# Minibinder design against the Microcin J25-processing protein McjB C-terminal domain-containing protein

Target sequence: MPNLPRTINRLKDPRDLWLFLRILAALIILPRKIKKKAFPDLLNDMNPGISPDAGSPQNLNKTVGFVDTLLKYRFFQSYGKCLLRSLLLFRFLREQGWPVEIHFGVRRTGDGKNEITGHSWLVLSGKPFLETESDEYSFVTTYSYPS

Starting binder: SSLDDIPAGLDSDDPREVFAALREIVRAVREPNRDPEVYAEILRILEEIIEREEAADDDDEDAEERRRRLIELRQLYLIFQLAYEQAEKRRAQQ

Backbone model:
Amino acid sequence: MPNLPRTINRLKDPRDLWLFLRILAALIILPRKIKKKAFPDLLNDMNPGISPDAGSPQNLNKTVGFVDTLLKYRFFQSYGKCLLRSLLLFRFLREQGWPVEIHFGVRRTGDGKNEITGHSWLVLSGKPFLETESDEYSFVTTYSYPS
Amino acid sequence: SSLDDIPAGLDSDDPREVFAALREIVRAVREPNRDPEVYAEILRILEEIIEREEAADDDDEDAEERRRRLIELRQLYLIFQLAYEQAEKRRAQQ
């Protein structure tokens, strides 16, 4: 069973409920947008600009928590977890003042070059940010946004 | 520097061979720029494969394997869309 009851307890604050609903709506719409738009145009649509205020660690943690909880449901995994997670966090964290970039490319194991797969992730201040993969993976960027 | 650079497996009827060829192209991402036409042809082939997989009517076992393949194919499609845009930008700057 997903951790929905804990997420519901966090929604007593109207501001948190509004954030959750915005994330949910974006997640429902995003697969359709990916299918219908050229991906570079989608990236531009996902970029709200950066709030001039410094980002709040508390709001960051809430945002990550809501995104990761929703992506536990198989219904929301039509493009896998890493792509949708990266796109949602890119949009909402920039809206909150975090100047994250989204990077796309390949990941490689630290000991071998034989297994390579596509991956997307966030970068802040030149380093992978909020990345859930093992430290033994290396990322090779093929495209960064904003560039 | 042309369509001859496309790995031979891309025109195979076996999805596994097509998939292996696409993964080899991803591994070569650090190589010098390829012409945008190479990426455009890869995108066309991926569109056909994805449409075929989405239209398949399978039982539960085949459906789960098809789902995993679709996720990976869709991710590759997006990577090649970005590669195509970069190649077009590089050509326009020359």
């Amino acid at each position: 069973m997903p951790n929905l009851p804990r997420t519901i307890n966090r929604l007593k604050d109207p501001r948190d409920l509004w954030l959750f609903l915005r994330i949910l709506a974006a997640l429902i719409i995003l697969p359709r947008k990916i299918k219908k738009k050229a991906f570079p145009d989608l990236l531009n649509d996902m970029n709200p600009g950066i709030s001039p205020d410094a980002g709040s660690p508390q709001n960051l943690n809430k945002t990550v928590g809501f995104v990761d909880t929703l992506l536990k449901y198989r219904f929301f995994q039509s493009y896998g977890k890493c792509l949708l997670r990266s796109l949602l966090l890119f949009r909402f964290l920039r809206e909150q003042g975090w100047p994250v970039e989204i990077h796309f490319g390949v990941r490689r194991t630290g000991d071998g070059k034989n297994e390579i797969t596509g991956h997307s992730w966030l970068v802040l201040s030149g380093k992978p940010f909020l990345e859930t993969e093992s430290d033994e993976y290396s990322f090779v960027t093929t495209y960064s946004y904003p560039s | 520097s042309s369509l001859d650079d496309i790995p031979a497996g891309l025109d195979s009827d076996d999805p596994r061979e097509v998939f292996a060829a696409l993964r080899e192209i991803v591994r070569a991402v650090r190589e010098p720029n390829r012409d945008p036409e190479v990426y455009a042809e890869i995108l066309r082939i991926l569109e056909e494969i994805i449409e075929r997989e989405e239209a398949a009517d399978d039982d539960d076992e085949d459906a789960e394997e098809r789902r995993r393949r679709l996720i990976e194919l869709r991710q590759l499609y997006l990577i090649f869309q970005l590669a195509y845009e970069q190649a077009e930008k590089r050509r326009a700057q020359q």

All structures and outcomes here are computed rather than measured, with each effect judged by comparing predicted interfaces.

## Helix 3 and the surface around target F39

Round 1 combines R27N, L82D and E85W. Binder R27 lies against target I116 and hydrogen-bonds to the N114 backbone. Binder L82 nestles among target F39, P40, F104 and Y143, while binder E85 touches P40 and hydrogen-bonds to Y143. Adding these mutations should make binding weaker, so the starting binder remains the working design. The variant cannot be placed reliably on the target. Burying a charged aspartate among nonpolar side chains is a plausible cause, but the three effects cannot be separated.

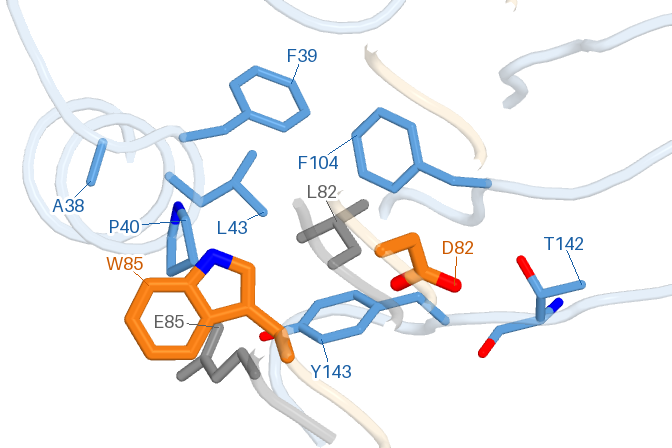
L82D and E85W, overlaid on the earlier pose near target F39, P40, F104 and Y143, with old side chains gray, new ones orange and target residues blue. Here and below, any dashes link polar atoms that lie close in one sampled model; the text goes by what most predictions agree on, which may be fewer bonds.

Round 2 tries L73F, at a helix 3 position with no stable target contact. The mutation gives a predicted affinity that is improved, and it joins the working design. Binder F73 also stays off the target, but binder L78 now meets target Y79. The larger ring may adjust how the helix sits, though the contacts do not establish this.

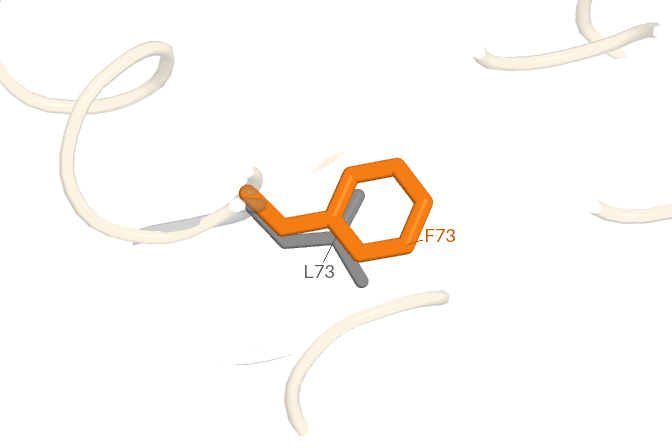
L73F, with no target residue near enough to be drawn.

## Target K35, the R74–G80 loop and neighboring surfaces

Round 3 makes E54Q in helix 2, where the binder's glutamate forms a salt bridge with target K35. What this does in the prediction is reduce binding, and E54 stays. The glutamine keeps no lasting contact, and binder I71 and L78 lose their contacts with target G80 and Y79, respectively. Because glutamine is similar in size but neutral, the charge is probably what matters.

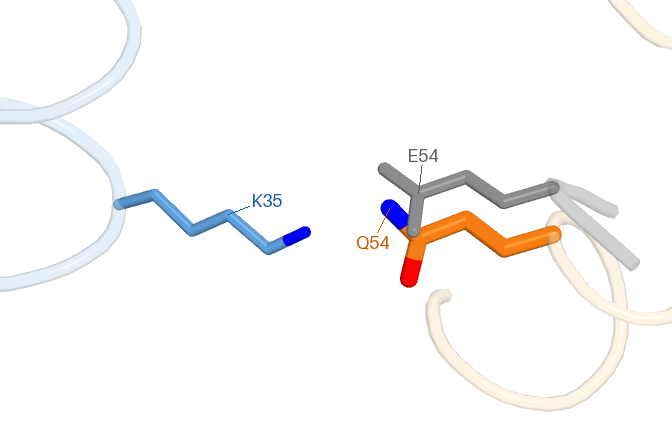
E54Q beside target K35.

Round 4 changes helix 3 with E64Y, I71V and Q81T. Binder E64 pairs with target R74, binder I71 rests on target Y79 and G80, and binder Q81 touches target F39 and hydrogen-bonds to its backbone. Together the mutations should make binding much weaker, and none is kept. No dependable bound structure emerges. Losing a charge and shortening two contacting side chains could each contribute.

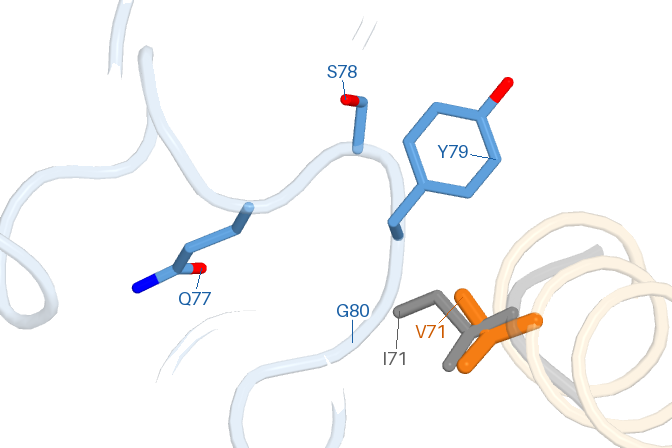
I71V beside target Q77, S78, Y79 and G80.

Round 5 tests L82F alone, replacing the leucine seated among target F39, P40, F104 and Y143. Introduced into the binder, it gives a modelled affinity that is severely compromised, so L82 is retained. The model finds no convincing way to dock the variant. Phenylalanine is still hydrophobic, which suggests that the pocket also selects for size and shape.

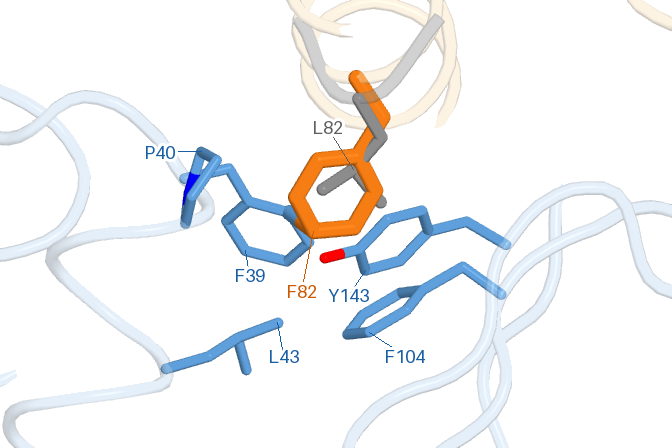
L82F among target F39, P40, L43, F104 and Y143.

Round 6 introduces I71M where the binder meets target Y79 and G80. The expected effect is a large drop in binding, and the working design is unchanged. The bound position is too uncertain to read contacts from. Glycine has no side chain, so the fit here is probably close against the loop backbone, and a flexible methionine may not reproduce isoleucine's branched shape.

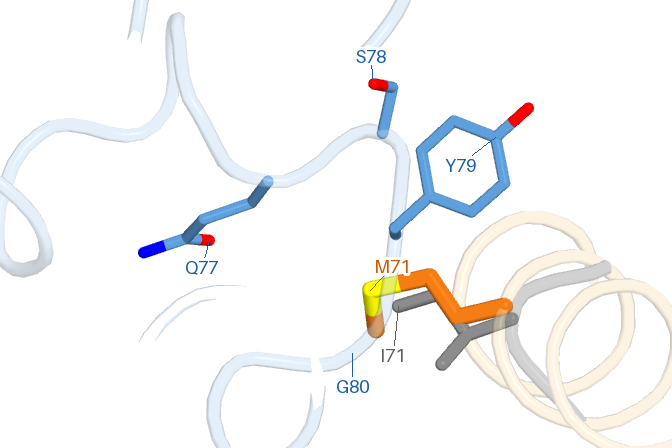
I71M against target Q77 to G80.

Round 7 brings together V29I, E54K and I71V. Binder V29 touches target T142, while binder E54 pairs with target K35 and binder I71 lies on the Y79–G80 loop. Adding the set should make binding far weaker, and it is dropped. No trustworthy complex is predicted. A lysine facing K35 would turn attraction into repulsion, in keeping with E54Q, but either of the other mutations may share the blame.

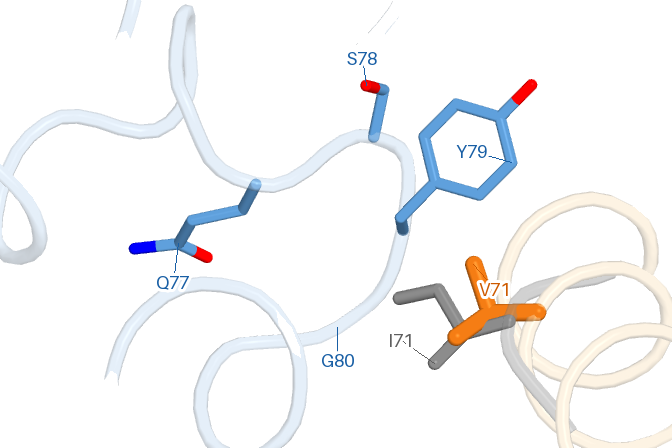
I71V next to target Q77, S78, Y79 and G80.

## The target's strands and the binder's periphery

Round 8 makes E72R, at a helix 3 residue that only grazes target T117. It gives a computed affinity that is improved, and R72 enters the working design. The arginine lies along target E115, forms a salt bridge with it and hydrogen-bonds to the I116 backbone. A long, positive side chain likely suits this acidic strand edge better than another negative one.

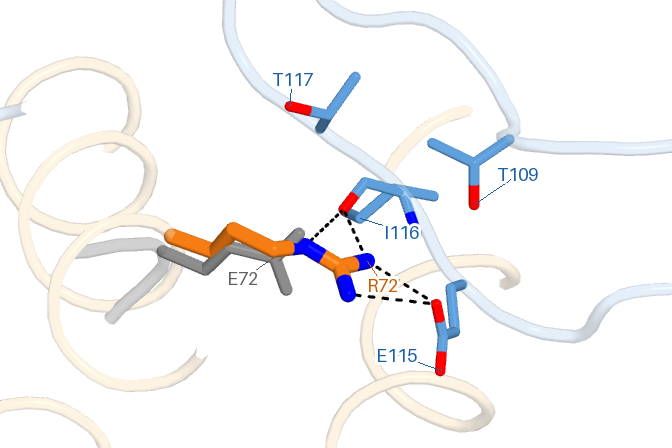
E72R near target T109, E115, I116 and T117.

Round 9 tests R30E in helix 1, where the binder's arginine leans on target V140. What it does, in the model, is leave binding about as it was, and it is not adopted. The glutamate merely brushes target V106 and V140. Binder R72 trades packing against target E115 for T117, and binder R23 and I71 lose their contacts with target N114 and Y79. The V140 contact seems to contribute little.

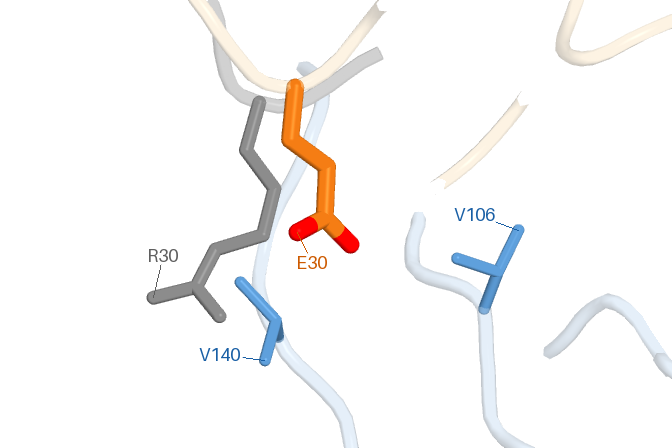
R30E near target V106 and V140.

Round 10 tries Q86K, replacing a binder glutamine that rests against target Y143. Adding it should make binding essentially no different, so Q86 stays. The lysine still touches Y143 and hydrogen-bonds to the target T142 backbone. Binder L82 reaches target L43 and binder Q81 bonds to the F39 backbone, but binder R72 and E85 lose hydrogen bonds. The gains and losses may cancel.

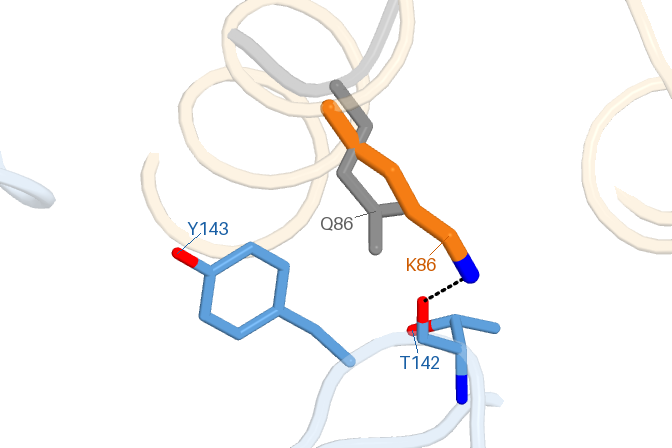
Q86K beside target T142 and Y143.

Round 11 places S1N at the binder's N-terminus, which has no regular contact with the target. Predicted affinity is conserved, and the mutation is left out. The asparagine is equally uninvolved. Binder R72 loses its packing on target E115 and its bond to I116, hinting that those contacts come and go at little cost.

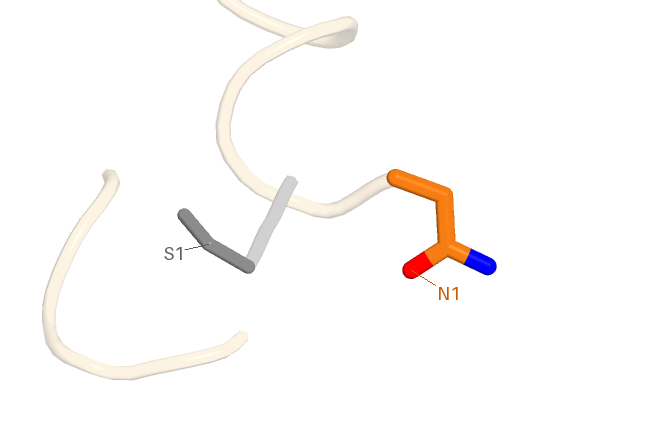
S1N, with the old binder overlaid on the new pose and no target residue in drawing range.

Round 12 makes E31A in the binder loop after helix 1, also free of steady target contacts. It is expected to leave binding much as it was and is not carried forward. The alanine finds no partner either. Contacts reshuffle at binder R72, Q81 and E85, apparently with little net effect.

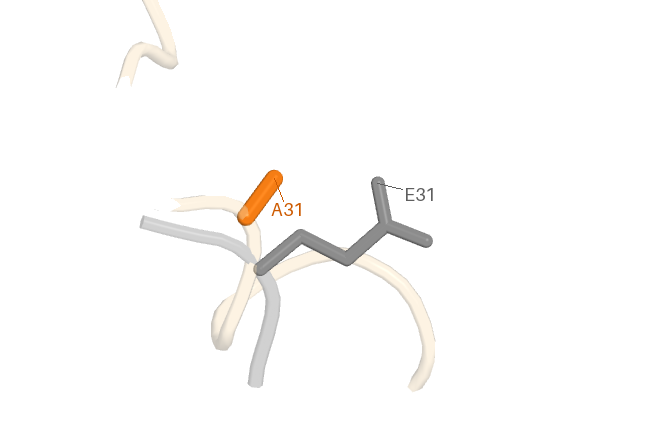
E31A, with no target residue close enough to show.

## The hydrophobic center and its rims

Round 13 tests L82G, removing the binder side chain that sits among target F39, P40, F104 and Y143. This should make binding much weaker, and L82 is kept. Glycine makes only glancing contact with F39 and Y143. Binder I79 gains contact with target T142, but binder Q81 stops packing against F39, E85 loses its bond to Y143, and R72 its packing on E115. An empty pocket and a less stable helix are likely causes. Along with L82F, this points to a site that needs filling to the right size.

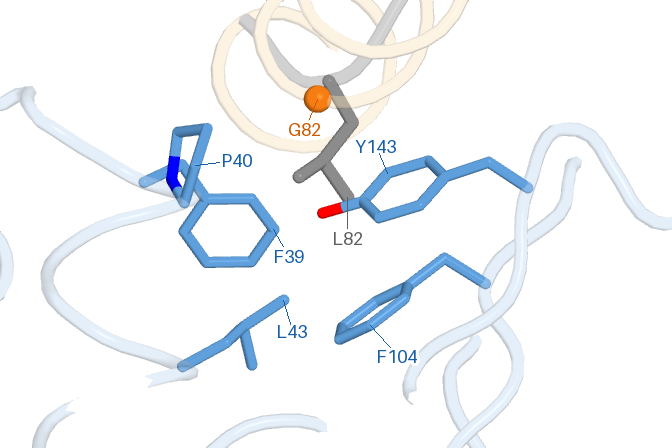
L82G amid target F39, P40, L43, F104 and Y143.

Round 14 introduces R67Q, at a binder arginine that lies against target R74 despite their like charges. The modelled affinity is roughly conserved, and the working design keeps R67. The glutamine just skims target Q77 and S78. Relief from repulsion may be offset by the lost packing.

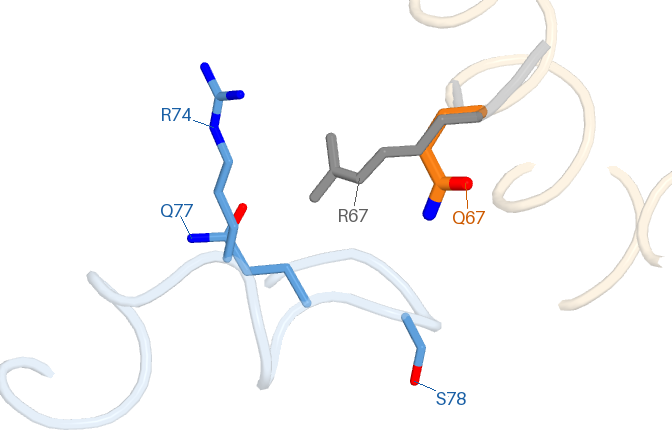
R67Q near target R74, Q77 and S78.

Round 15 combines R30E, R74K and A83M. Binder R30 touches target V140, and binder A83 has no stable contact. Binder R74 rests on target Y79 and hydrogen-bonds to the S78 backbone, but sits near the like-charged K35. The predicted effect is to boost binding, and all three join the working design.

Binder E30 now forms a salt bridge with target R108, and binder M83 reaches target T142. Binder K74 keeps the Y79 contact, without the S78 bond or the close approach to K35. Helix 1 also resettles: I25, V26 and V29 gain contacts with target I116, R108 and V106, respectively, while R23 loses its own and V26 leaves V106. Better charge pairing and added packing could both help. R30E alone was neutral, so the gain seems to need at least one of its companions.

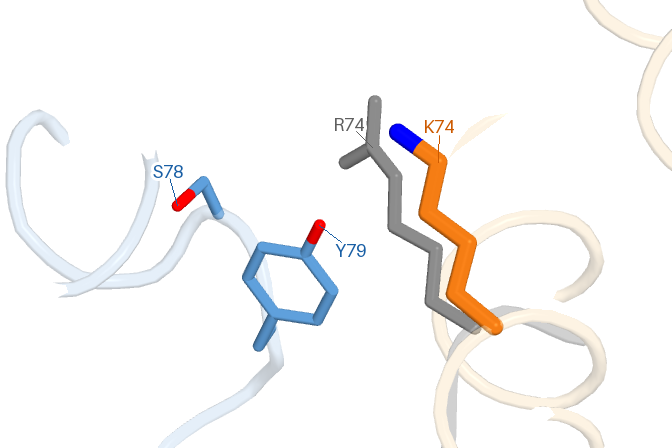
R74K beside target S78 and Y79.

Round 16 tries E85H, where the binder's glutamate touches target P40 and hydrogen-bonds to Y143. Adding it should make little difference to binding, and E85 stays. The histidine lies against both residues without the hydrogen bond, so ring packing may compensate for it.

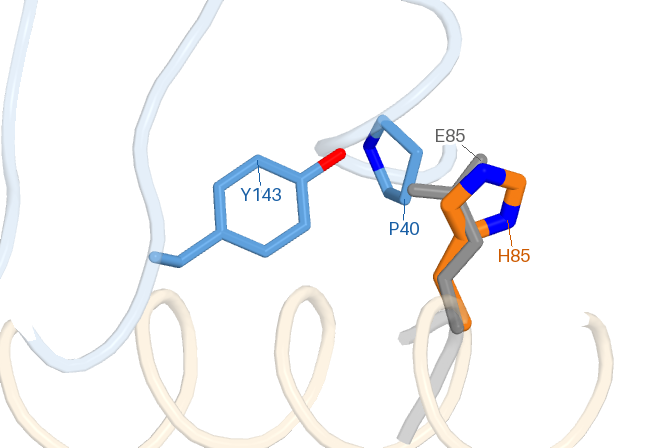
E85H next to target P40 and Y143.

Round 17 makes I79T, at a binder isoleucine set against target F104, V106 and G118. It gives a predicted affinity that is compromised, and I79 is retained. The threonine only brushes target G105, V106 and T142. Binder V29 and E30 lose packing against target R107 and R108, and binder Q81 loses its bond to F39. A smaller, polar side chain probably covers this nonpolar strand surface poorly.

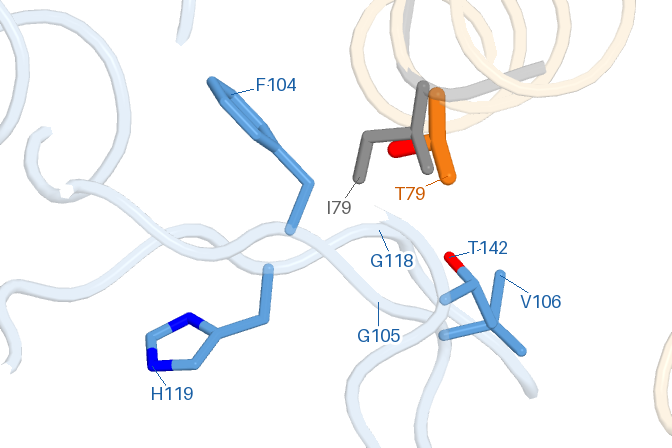
I79T over target F104, G105, V106, G118, H119 and T142.

Round 18 combines R44E, Y84K and R91A, at binder positions with no persistent target contact. They are computed to leave binding about as it was and are not adopted. The replacements also stay clear of the target, which likely explains the tolerance.

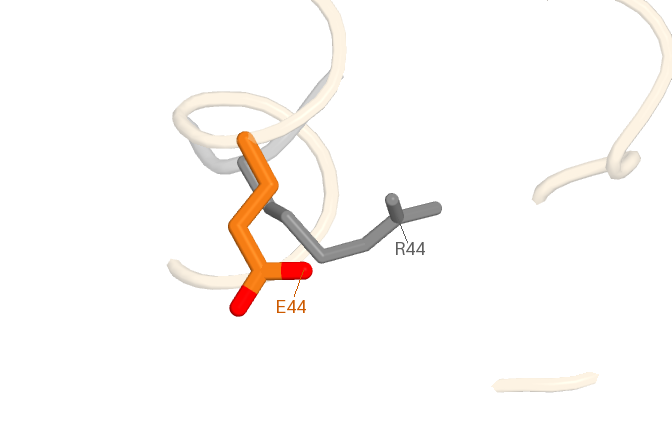
R44E, with no target residue near enough to appear.

## What the target wants

The best design is the one from round 15, carrying R30E, E72R, L73F, R74K and A83M. Its modelled interface is confident, and it is predicted to bind far better than the starting binder.

Final binder: SSLDDIPAGLDSDDPREVFAALREIVRAVEEPNRDPEVYAEILRILEEIIEREEAADDDDEDAEERRRRLIRFKQLYLIFQLMYEQAEKRRAQQ

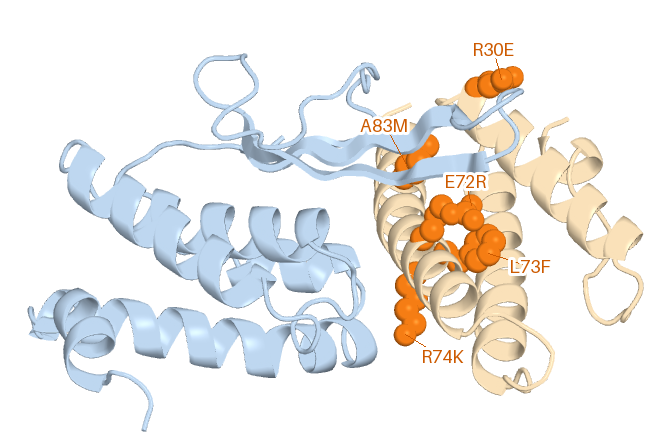
The final complex, with the target pale blue, the binder pale orange and side chains that differ from the start as orange spheres.

The predictions favor a closely fitted aliphatic face on binder helix 3. Leucine at 82 fills the pocket of target F39, P40, L43, F104 and Y143. Isoleucine at 79 covers target F104 and V106, and isoleucine at 71 fits against target Y79. Binder L76, L78 and M83 extend this face, and I25, V26 and V29 add packing from helix 1, though none of these was varied alone.

Around that core, the predictions favor complementary charges: glutamate at binder 54 toward target K35, arginine at 72 toward target E115 and, together with K74 and M83, glutamate at 30 toward target R108. The first two salt bridges are not among the final model's contacts, so they may be intermittent. Binder E64 pairs with target R74 but was changed only in combination. Phenylalanine at binder 73 is favored without touching the target.

Binder positions 67, 85 and 86 tolerate the substitutions tried, as do the noncontacting 1, 31, 44, 84 and 91. The predictions argue against enlarging or removing the side chain at 82, making 79 small and polar, swapping I71 for methionine, or taking the negative charge from 54.